User: What chemical problem does this site on 4-hydroxy-4-methyl-2-oxoglutarate aldolase pose for a 66-residue minibinder?

Target sequence: MTFKTADLCDDYSDNLQIATPMFQSFGGHKTFNGTIQTVKIFEDNVFVREMLSQKVNGDVLVVDGGGSLRCALLGDMLAEMGHQNGWSGVIIYGCIRDSVDINKMPIGVRALQTNPLKSIKKGWGDKNIPVTFAGVTFNPGHYLYADEDGIILSKKALL

Starting binder: RLRFRSTAEAQRAFFRVYDVHSEIAGRLGYQGKGPNSPEMQALDRRSDEKRRPIFEGHERLLRRLA

The predicted pose of the binder on its target:
């Protein structure tokens, strides 16, 4: 499935949220889209693992990690798990590690930066609630479209 | 001293404190400011100062329930 976020913005002008351009692109898929699922966590990737372990049909996991740059919330094992379980991509408001290996995988990943340190495992957080960062709100069940030019969100499917 | 009636209450307090700081942290990361930059260190210190009483209050709750 192909699209350009610029074309979608031209076609649906008043019905989109546009994320602030603050993410670096990782993963082997620079363009990806899917239904939004969310977690809200801080320096603790227990719920990232829990969500990526579930089978989905091209969903995008949006991880509100509070913007912390002190540890990674995603590494190669979880990215591979996400790919194998049908996730189209992962958006990380925080850091990842193992970027060289992740860049070889058929999954889209966006993150603020890399950090080689692992997260803790306290298990605090929430799943599938609205999360707000990058000037937009990511609502579970809404739709996300990402390419080299940005990330856009829609209440309705555009394709 | 903060008192919590449940773990859920402590978690909500923790994430309310972080909502204010999270946009700033993301913008600094976008600008290439790493974990050791003065701006990130100042933000992390302020966040930890607000976070510590919440974790301490949660630990007190867990001891009361034990």
């Amino acid at each position: 499935m192909t699209f350009k976020t610029a074309d979608l913005c031209d076609d649906y002008s008043d019905n989109l949220q546009i994320a602030t351009p603050m993410f670096q692109s990782f993963g082997g898929h620079k363009t990806f889209n899917g239904t939004i699922q969310t977690v809200k966590i801080f320096e603790d990737n227990v719920f990232v693992r829990e969500m990526l372990s579930q089978k989905v049909n091209g969903d995008v996991l949006v991880v509100d990690g509070g913007g912390s740059l002190r540890c990674a919330l995603l590494g190669d094992m979880l990215a591979e798990m996400g790919h194998q379980n049908g996730w189209s991509g992962v958006i990380i408001y925080g850091c990842i590690r193992d970027s060289v290996d992740i860049n070889k995988m058929p999954i889209g990943v966006r993150a603020l930066q890399t950090n080689p340190l692992k997260s803790i495992k306290k298990g605090w957080g929430d799943k599938n609630i609205p999360v707000t960062f990058a000037g937009v709100t990511f609502n579970p069940g809404h739709y996300l479209y990402a390419d080299e030019d940005g990330i856009i969100l829609s209440k309705k499917a555009l394709l | 001293r903060l008192r919590f009636r449940s773990t859920a209450e402590a978690q909500r307090a923790f994430f309310r404190v972080y909502d204010v700081h999270s946009e700033i942290a993301g913008r600094l990361g976008y600008q290439g400011k790493g974990p050791n930059s003065p701006e990130m260190q100042a933000l992390d210190r302020r966040s930890d100062e607000k976070r510590r009483p919440i974790f301490e209050g949660h630990e007190r709750l867990l001891r009361r329930l034990a």

Reply: The site mixes greasy and charged groups, mostly on loops. A binder has to cover the target's Phe42, Leu69 and Trp124 while accommodating the positive charges of Lys40, Arg70 and Lys122. This one approaches with two helices and a connecting loop. All structures and binding effects here are computed estimates, and none has been tested by experiment.

User: What's the likely effect of Phe15Ile?

Reply: Likely a loss in binding. Phe15, on the binder's first helix, rests against the target's Lys40, Ile41 and Gly125. With isoleucine, the binder cannot be placed reliably, perhaps because a shorter, branched side chain cannot replace the flat ring. The starting design remains the template, the best so far, on which each variant is built.

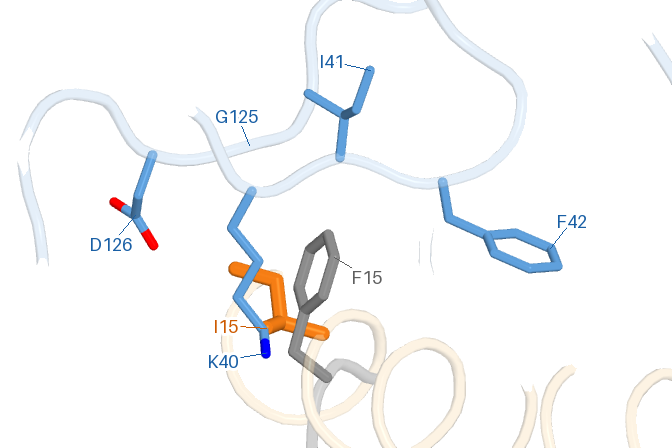
Phe15Ile laid onto the template's pose near Lys40, Ile41 and Gly125, with the old side chain gray, the new one orange and target residues blue. The close-ups each come from a single predicted structure, whose polar contacts are dashed; a bond that most other predictions lack is treated as absent in the text.

User: Does the Phe55Asp variant retain less affinity than the template?

Reply: No, it is predicted to hold far more. On the second helix, Phe55 lies against the target's Trp124, whereas aspartate forms a salt bridge with the target's Lys122. Pairing that charge seems worth more than the aromatic contact. The binder's Tyr30 also gains contact with target Thr20, although its Arg51 now sits near the like charge of Lys122. This variant becomes the template.

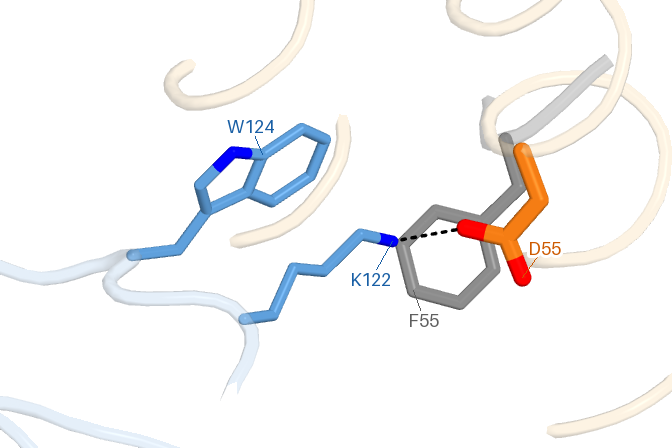
Phe55Asp beside the target's Lys122 and Trp124.

User: How does Tyr18Ala + Arg51Phe fare against the target?

Reply: It fares better in the predictions. Position 18, on the first helix, still touches the target's Phe42 as alanine. Position 51, on the second, sheds its positive charge near target Lys122 and puts a ring against Phe42, while binder Met40 picks up contact with target Leu69. The smaller alanine may make room for that ring, but neither edit is tried alone, so the credit cannot be divided. Both are carried forward.

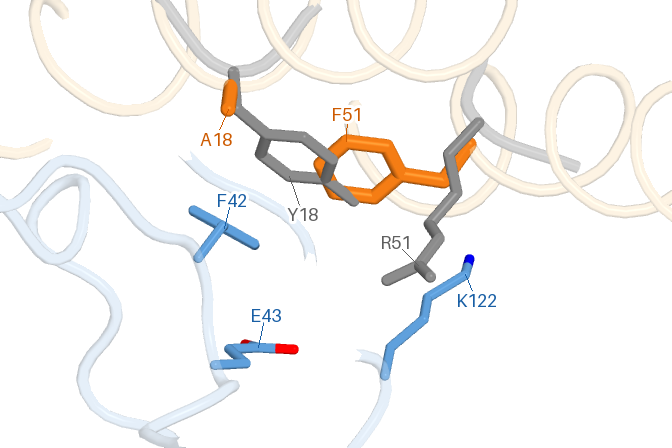
Tyr18Ala + Arg51Phe with the target's Phe42, Glu43 and Lys122.

User: Does Phe14Met make the binder stick better?

Reply: No, it makes predicted binding far worse. Phe14, on the first helix, touches both Phe42 and Trp124 of the target, and methionine keeps only Trp124. A flexible chain, though hydrophobic, probably spans two aromatic partners less well than a broad ring. The template keeps Phe14.

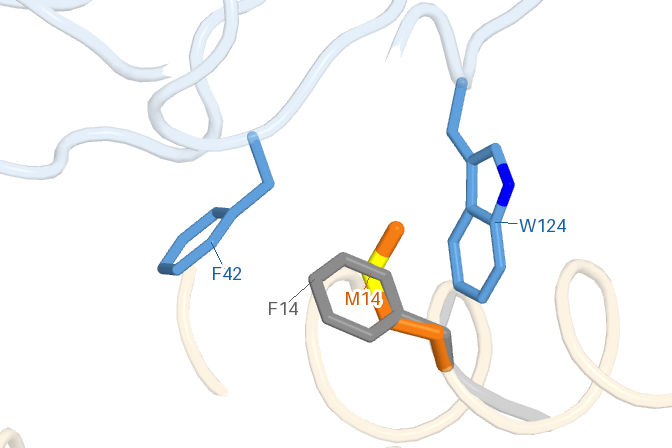
Phe14Met with the target's Phe42 and Trp124.

User: Evaluate how Phe15Tyr + Asp44Ser affects this binder.

Reply: It probably underperforms the template by a wide margin. In the template, Phe15 meets the target's Lys40, Ile41, Trp124 and Gly125, and Asp44 on the second helix lies against the target's Arg70. The variant has no dependable bound arrangement. The added hydroxyl may fit poorly, or the lost negative charge may matter. Neither edit is kept.

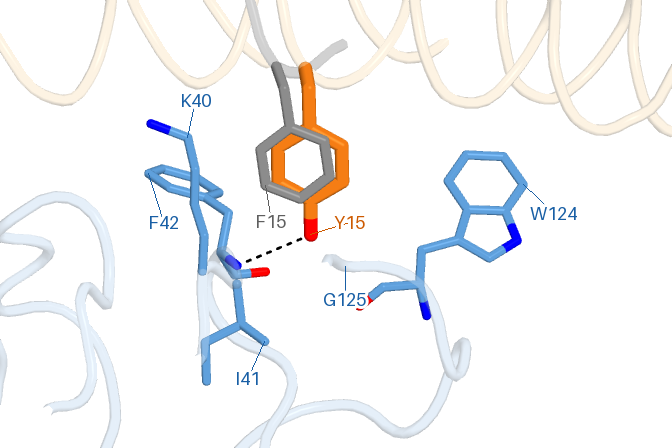
Phe15Tyr among the target's Lys40, Ile41, Trp124 and Gly125.

User: After Asp44Ala, does binding go down?

Reply: Yes, it is expected to go down. Alanine still touches the target's Arg70, but offers no negative charge to complement it. That suggests an electrostatic benefit from aspartate even without a direct salt bridge. Asp44 stays.

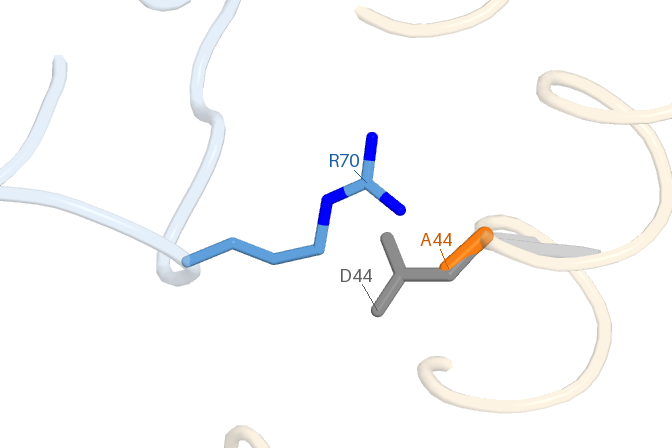
Asp44Ala next to the target's Arg70.

User: What's the likely effect of His21Val?

Reply: Likely a large loss in binding. Both side chains touch the target's Phe42 from the first helix, so the contacts do not explain the drop. Valine lacks a flat ring and is less suited to helices, and either could contribute. The template is unchanged.

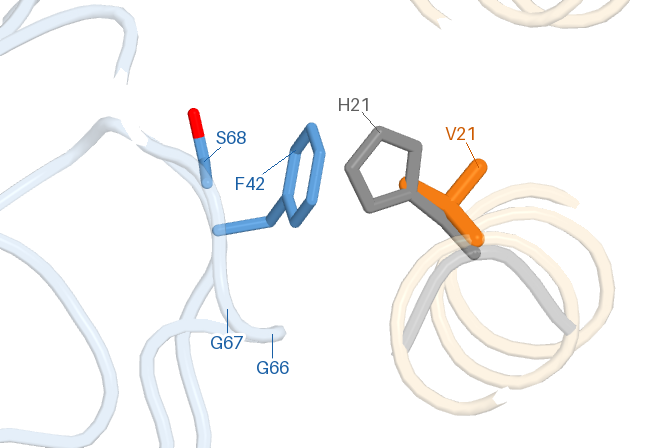
His21Val near the target's Phe42, Gly66, Gly67 and Ser68.

User: Does Pro35Ala retain less affinity than the template?

Reply: No, its predicted affinity is about the same. Pro35, in the binder's loop, touches the target's Leu69 and Gln113. Alanine keeps only Leu69, while binder Asp44 gains a salt bridge with target Arg70. The proline ring appears dispensable, but with no clear gain the template retains it.

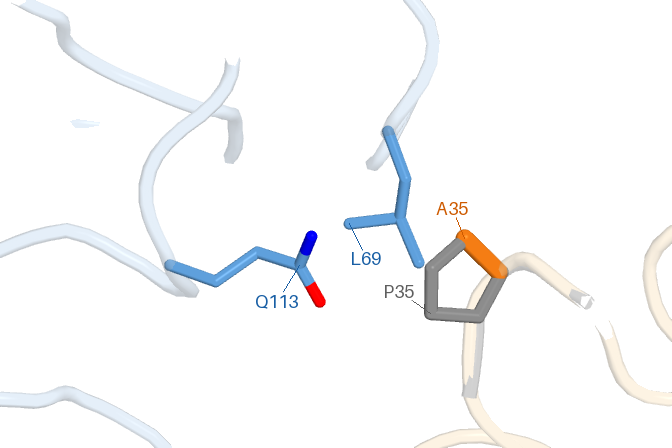
Pro35Ala with the target's Leu69 and Gln113.

User: How does Phe14Asp fare?

Reply: It is predicted to fare far worse. The ring that touches the target's Phe42 and Trp124 is gone, and no convincing complex emerges. Aspartate is costly to strip of water, and these aromatic neighbors probably offer little in return. The edit is dropped.

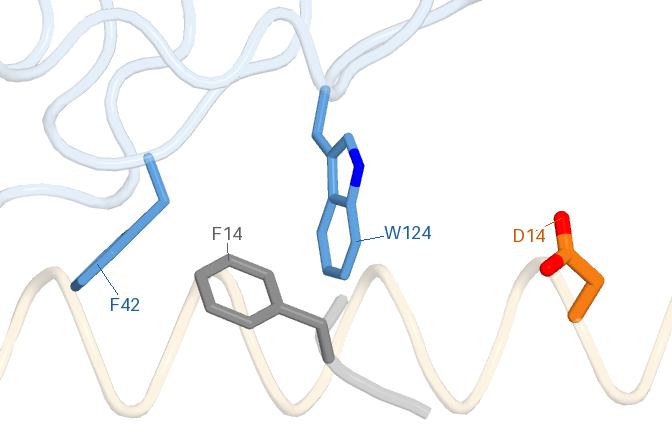
Phe14Asp laid onto the template's pose by the target's Phe42 and Trp124.

User: Does His21Tyr make the binder stick better?

Reply: No, modelled binding stays roughly where it was. Tyrosine keeps the contact with the target's Phe42 and adds Ser68. Elsewhere, binder Asp44 forms a salt bridge with target Arg70, and binder Met40 leaves target Leu69. Set beside valine, this suggests that a flat ring suits position 21. The template keeps histidine.

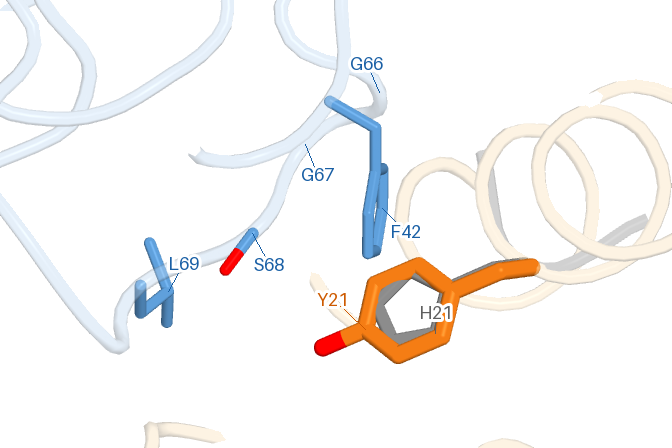
His21Tyr near the target's Phe42, Ser68 and Leu69.

User: Evaluate Phe15Ser + Asp44Ser against the template.

Reply: It probably falls far short. Ser15 makes no lasting contact where phenylalanine reaches the target's Lys40, Ile41, Trp124 and Gly125, and Ser44 only grazes the target's Arg70. Binder Ala25 also loses target Gly67. Both serines seem too small for their roles, though their shares of the loss are unknown. Neither is carried forward.

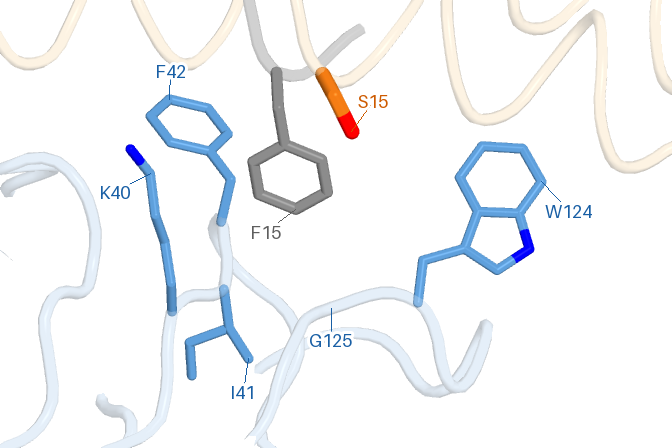
Phe15Ser with the target's Lys40, Ile41, Trp124 and Gly125.

User: With Phe15Asn, is binding going down?

Reply: Yes, computed binding goes down sharply. Of phenylalanine's target partners, asparagine keeps only Lys40, and it adds a hydrogen bond to Asp126. The binder's Gln11 gains contacts with target Gly125 and Asp126, and its Asp55 hydrogen-bonds to target Trp124. However, binder Thr7, Ala18 and Met40 lose target Trp124, Phe42 and Leu69, respectively. The new polar contacts apparently cannot repay the lost packing, and Phe15 stays.

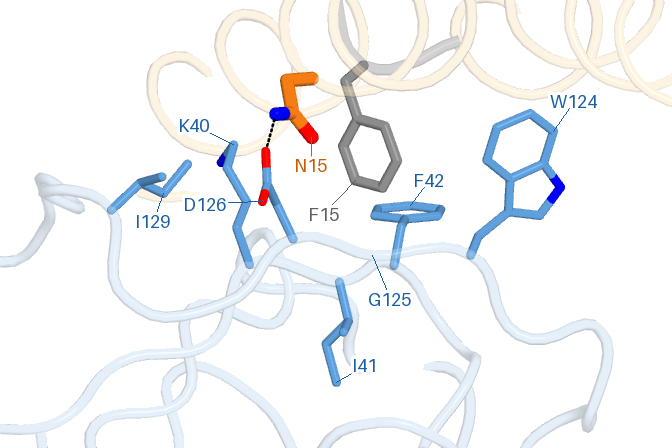
Phe15Asn near the target's Lys40, Ile41, Trp124 and Asp126.

User: What's the likely effect of Gln11Trp + His21Asn?

Reply: Likely a large loss in binding. On the first helix, Gln11 touches the target's Trp124, and tryptophan extends that to Gly125 and Asp126. Asn21 keeps target Phe42 and adds a hydrogen bond to the backbone of target Gly66. These added contacts do not explain the loss. Removing the ring at 21 would fit the valine result, but the bulky tryptophan could also be responsible. Both edits are dropped.

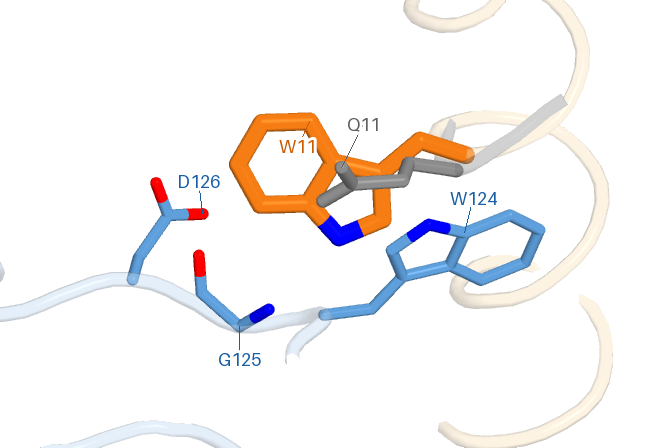
Gln11Trp beside the target's Trp124, Gly125 and Asp126.

User: Does Phe14Ala + Ser22Glu retain less affinity than the template?

Reply: Yes, it is predicted to retain far less. Ala14 keeps the target's Trp124 but loses Phe42. Ser22, also on the first helix, sits against target Gly66 and hydrogen-bonds through its backbone to target Tyr93. Glutamate touches both, but loses that bond and brings its charge near the target's Asp64. Binder Gly26 also loses its bond to Tyr93, while Ala25 and Tyr30 part from target Gly67 and Thr20. Repulsion, crowding and the missing ring may all contribute. The template stands.

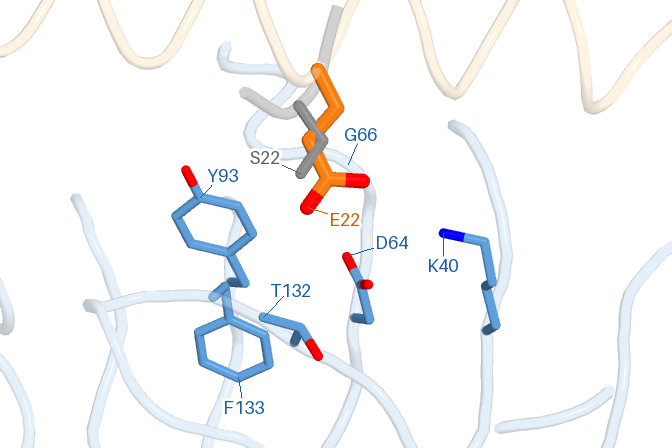
Ser22Glu among the target's Asp64, Gly66 and Tyr93.

User: How does Ala10Ser + Phe51Asn fare?

Reply: It fares far worse in the predictions. In the template, Ala10 on the first helix just brushes the target's Trp124, and Phe51 leans on the target's Phe42. The variant's placement is too uncertain to assign contacts. Losing the aromatic pairing is a plausible cause, though the serine cannot be ruled out. Neither edit is kept.

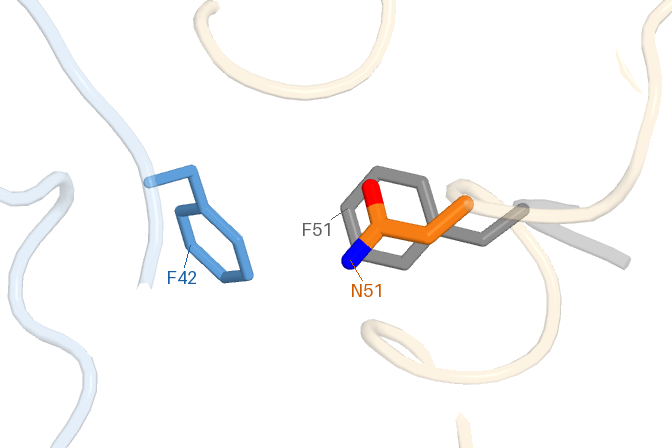
Phe51Asn laid onto the template's pose beside the target's Phe42.

User: Does Gly29Ile make the binder stick better?

Reply: Yes, it improves predicted binding. Gly29, late in the first helix, has no consistent target contact. Isoleucine reaches the target's Met22, Leu69 and Leu112, probably burying a hydrophobic patch that glycine cannot cover. Binder Asp44 also gains a salt bridge with target Arg70, while binder Met40 loses Leu69. This variant becomes the template.

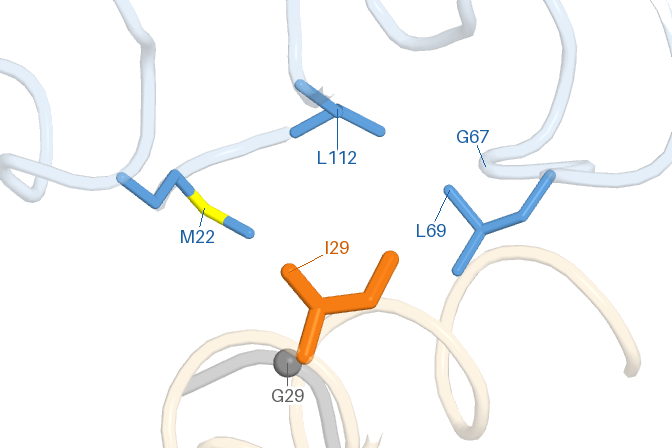
Gly29Ile with the target's Met22, Leu69 and Leu112.

User: Evaluate how Tyr30Phe affects this binder.

Reply: It probably matches the template. Tyr30, on the first helix, touches the target's Thr20 and Pro21, and phenylalanine keeps only Thr20. The hydroxyl and the Pro21 contact seem to add little. The template retains tyrosine.

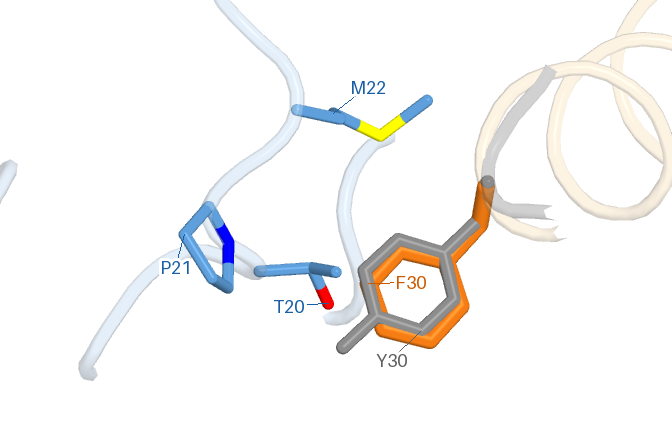
Tyr30Phe near the target's Thr20, Pro21 and Met22.

User: Which design ranks best overall?

Reply: The one carrying Tyr18Ala + Gly29Ile + Arg51Phe + Phe55Asp. It is predicted to bind far better than the start, and its interface is modelled with confidence.

Its sequence: RLRFRSTAEAQRAFFRVADVHSEIAGRLIYQGKGPNSPEMQALDRRSDEKFRPIDEGHERLLRRLA

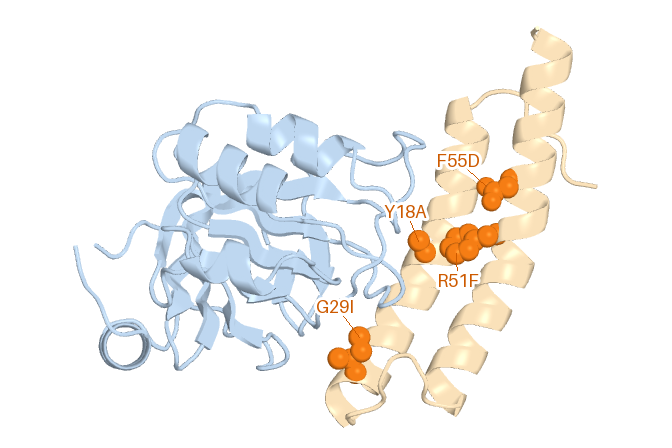
The whole final complex, with the target pale blue, the binder pale orange and the side chains that differ from the start as orange spheres.

User: What does this target want from a binder?

Reply: The predictions favor an aromatic core. Binder Phe14 spans the target's Phe42 and Trp124, and binder Phe15 covers its Lys40, Ile41, Trp124 and Gly125. Around target Phe42, they also favor histidine or tyrosine at 21, and Phe51 together with a small Ala18. A hydrophobic side chain at 29 suits the target's Met22, Leu69 and Leu112.

Around that core, acidic binder residues meet the target's positive charges: Asp55 pairs with Lys122, Asp44 and Asp48 with Arg70, and Asp19 with Lys40, although Asp19 and Asp48 are never varied. Binder positions 30 and 35 tolerate the modest edits tried.

The predictions argue against giving up the rings at 14, 15 and 21 or the acid at 44. With less certainty, since they come in paired edits, they also disfavor tryptophan at 11, asparagine at 51, and glutamate at 22 beside the target's Asp64.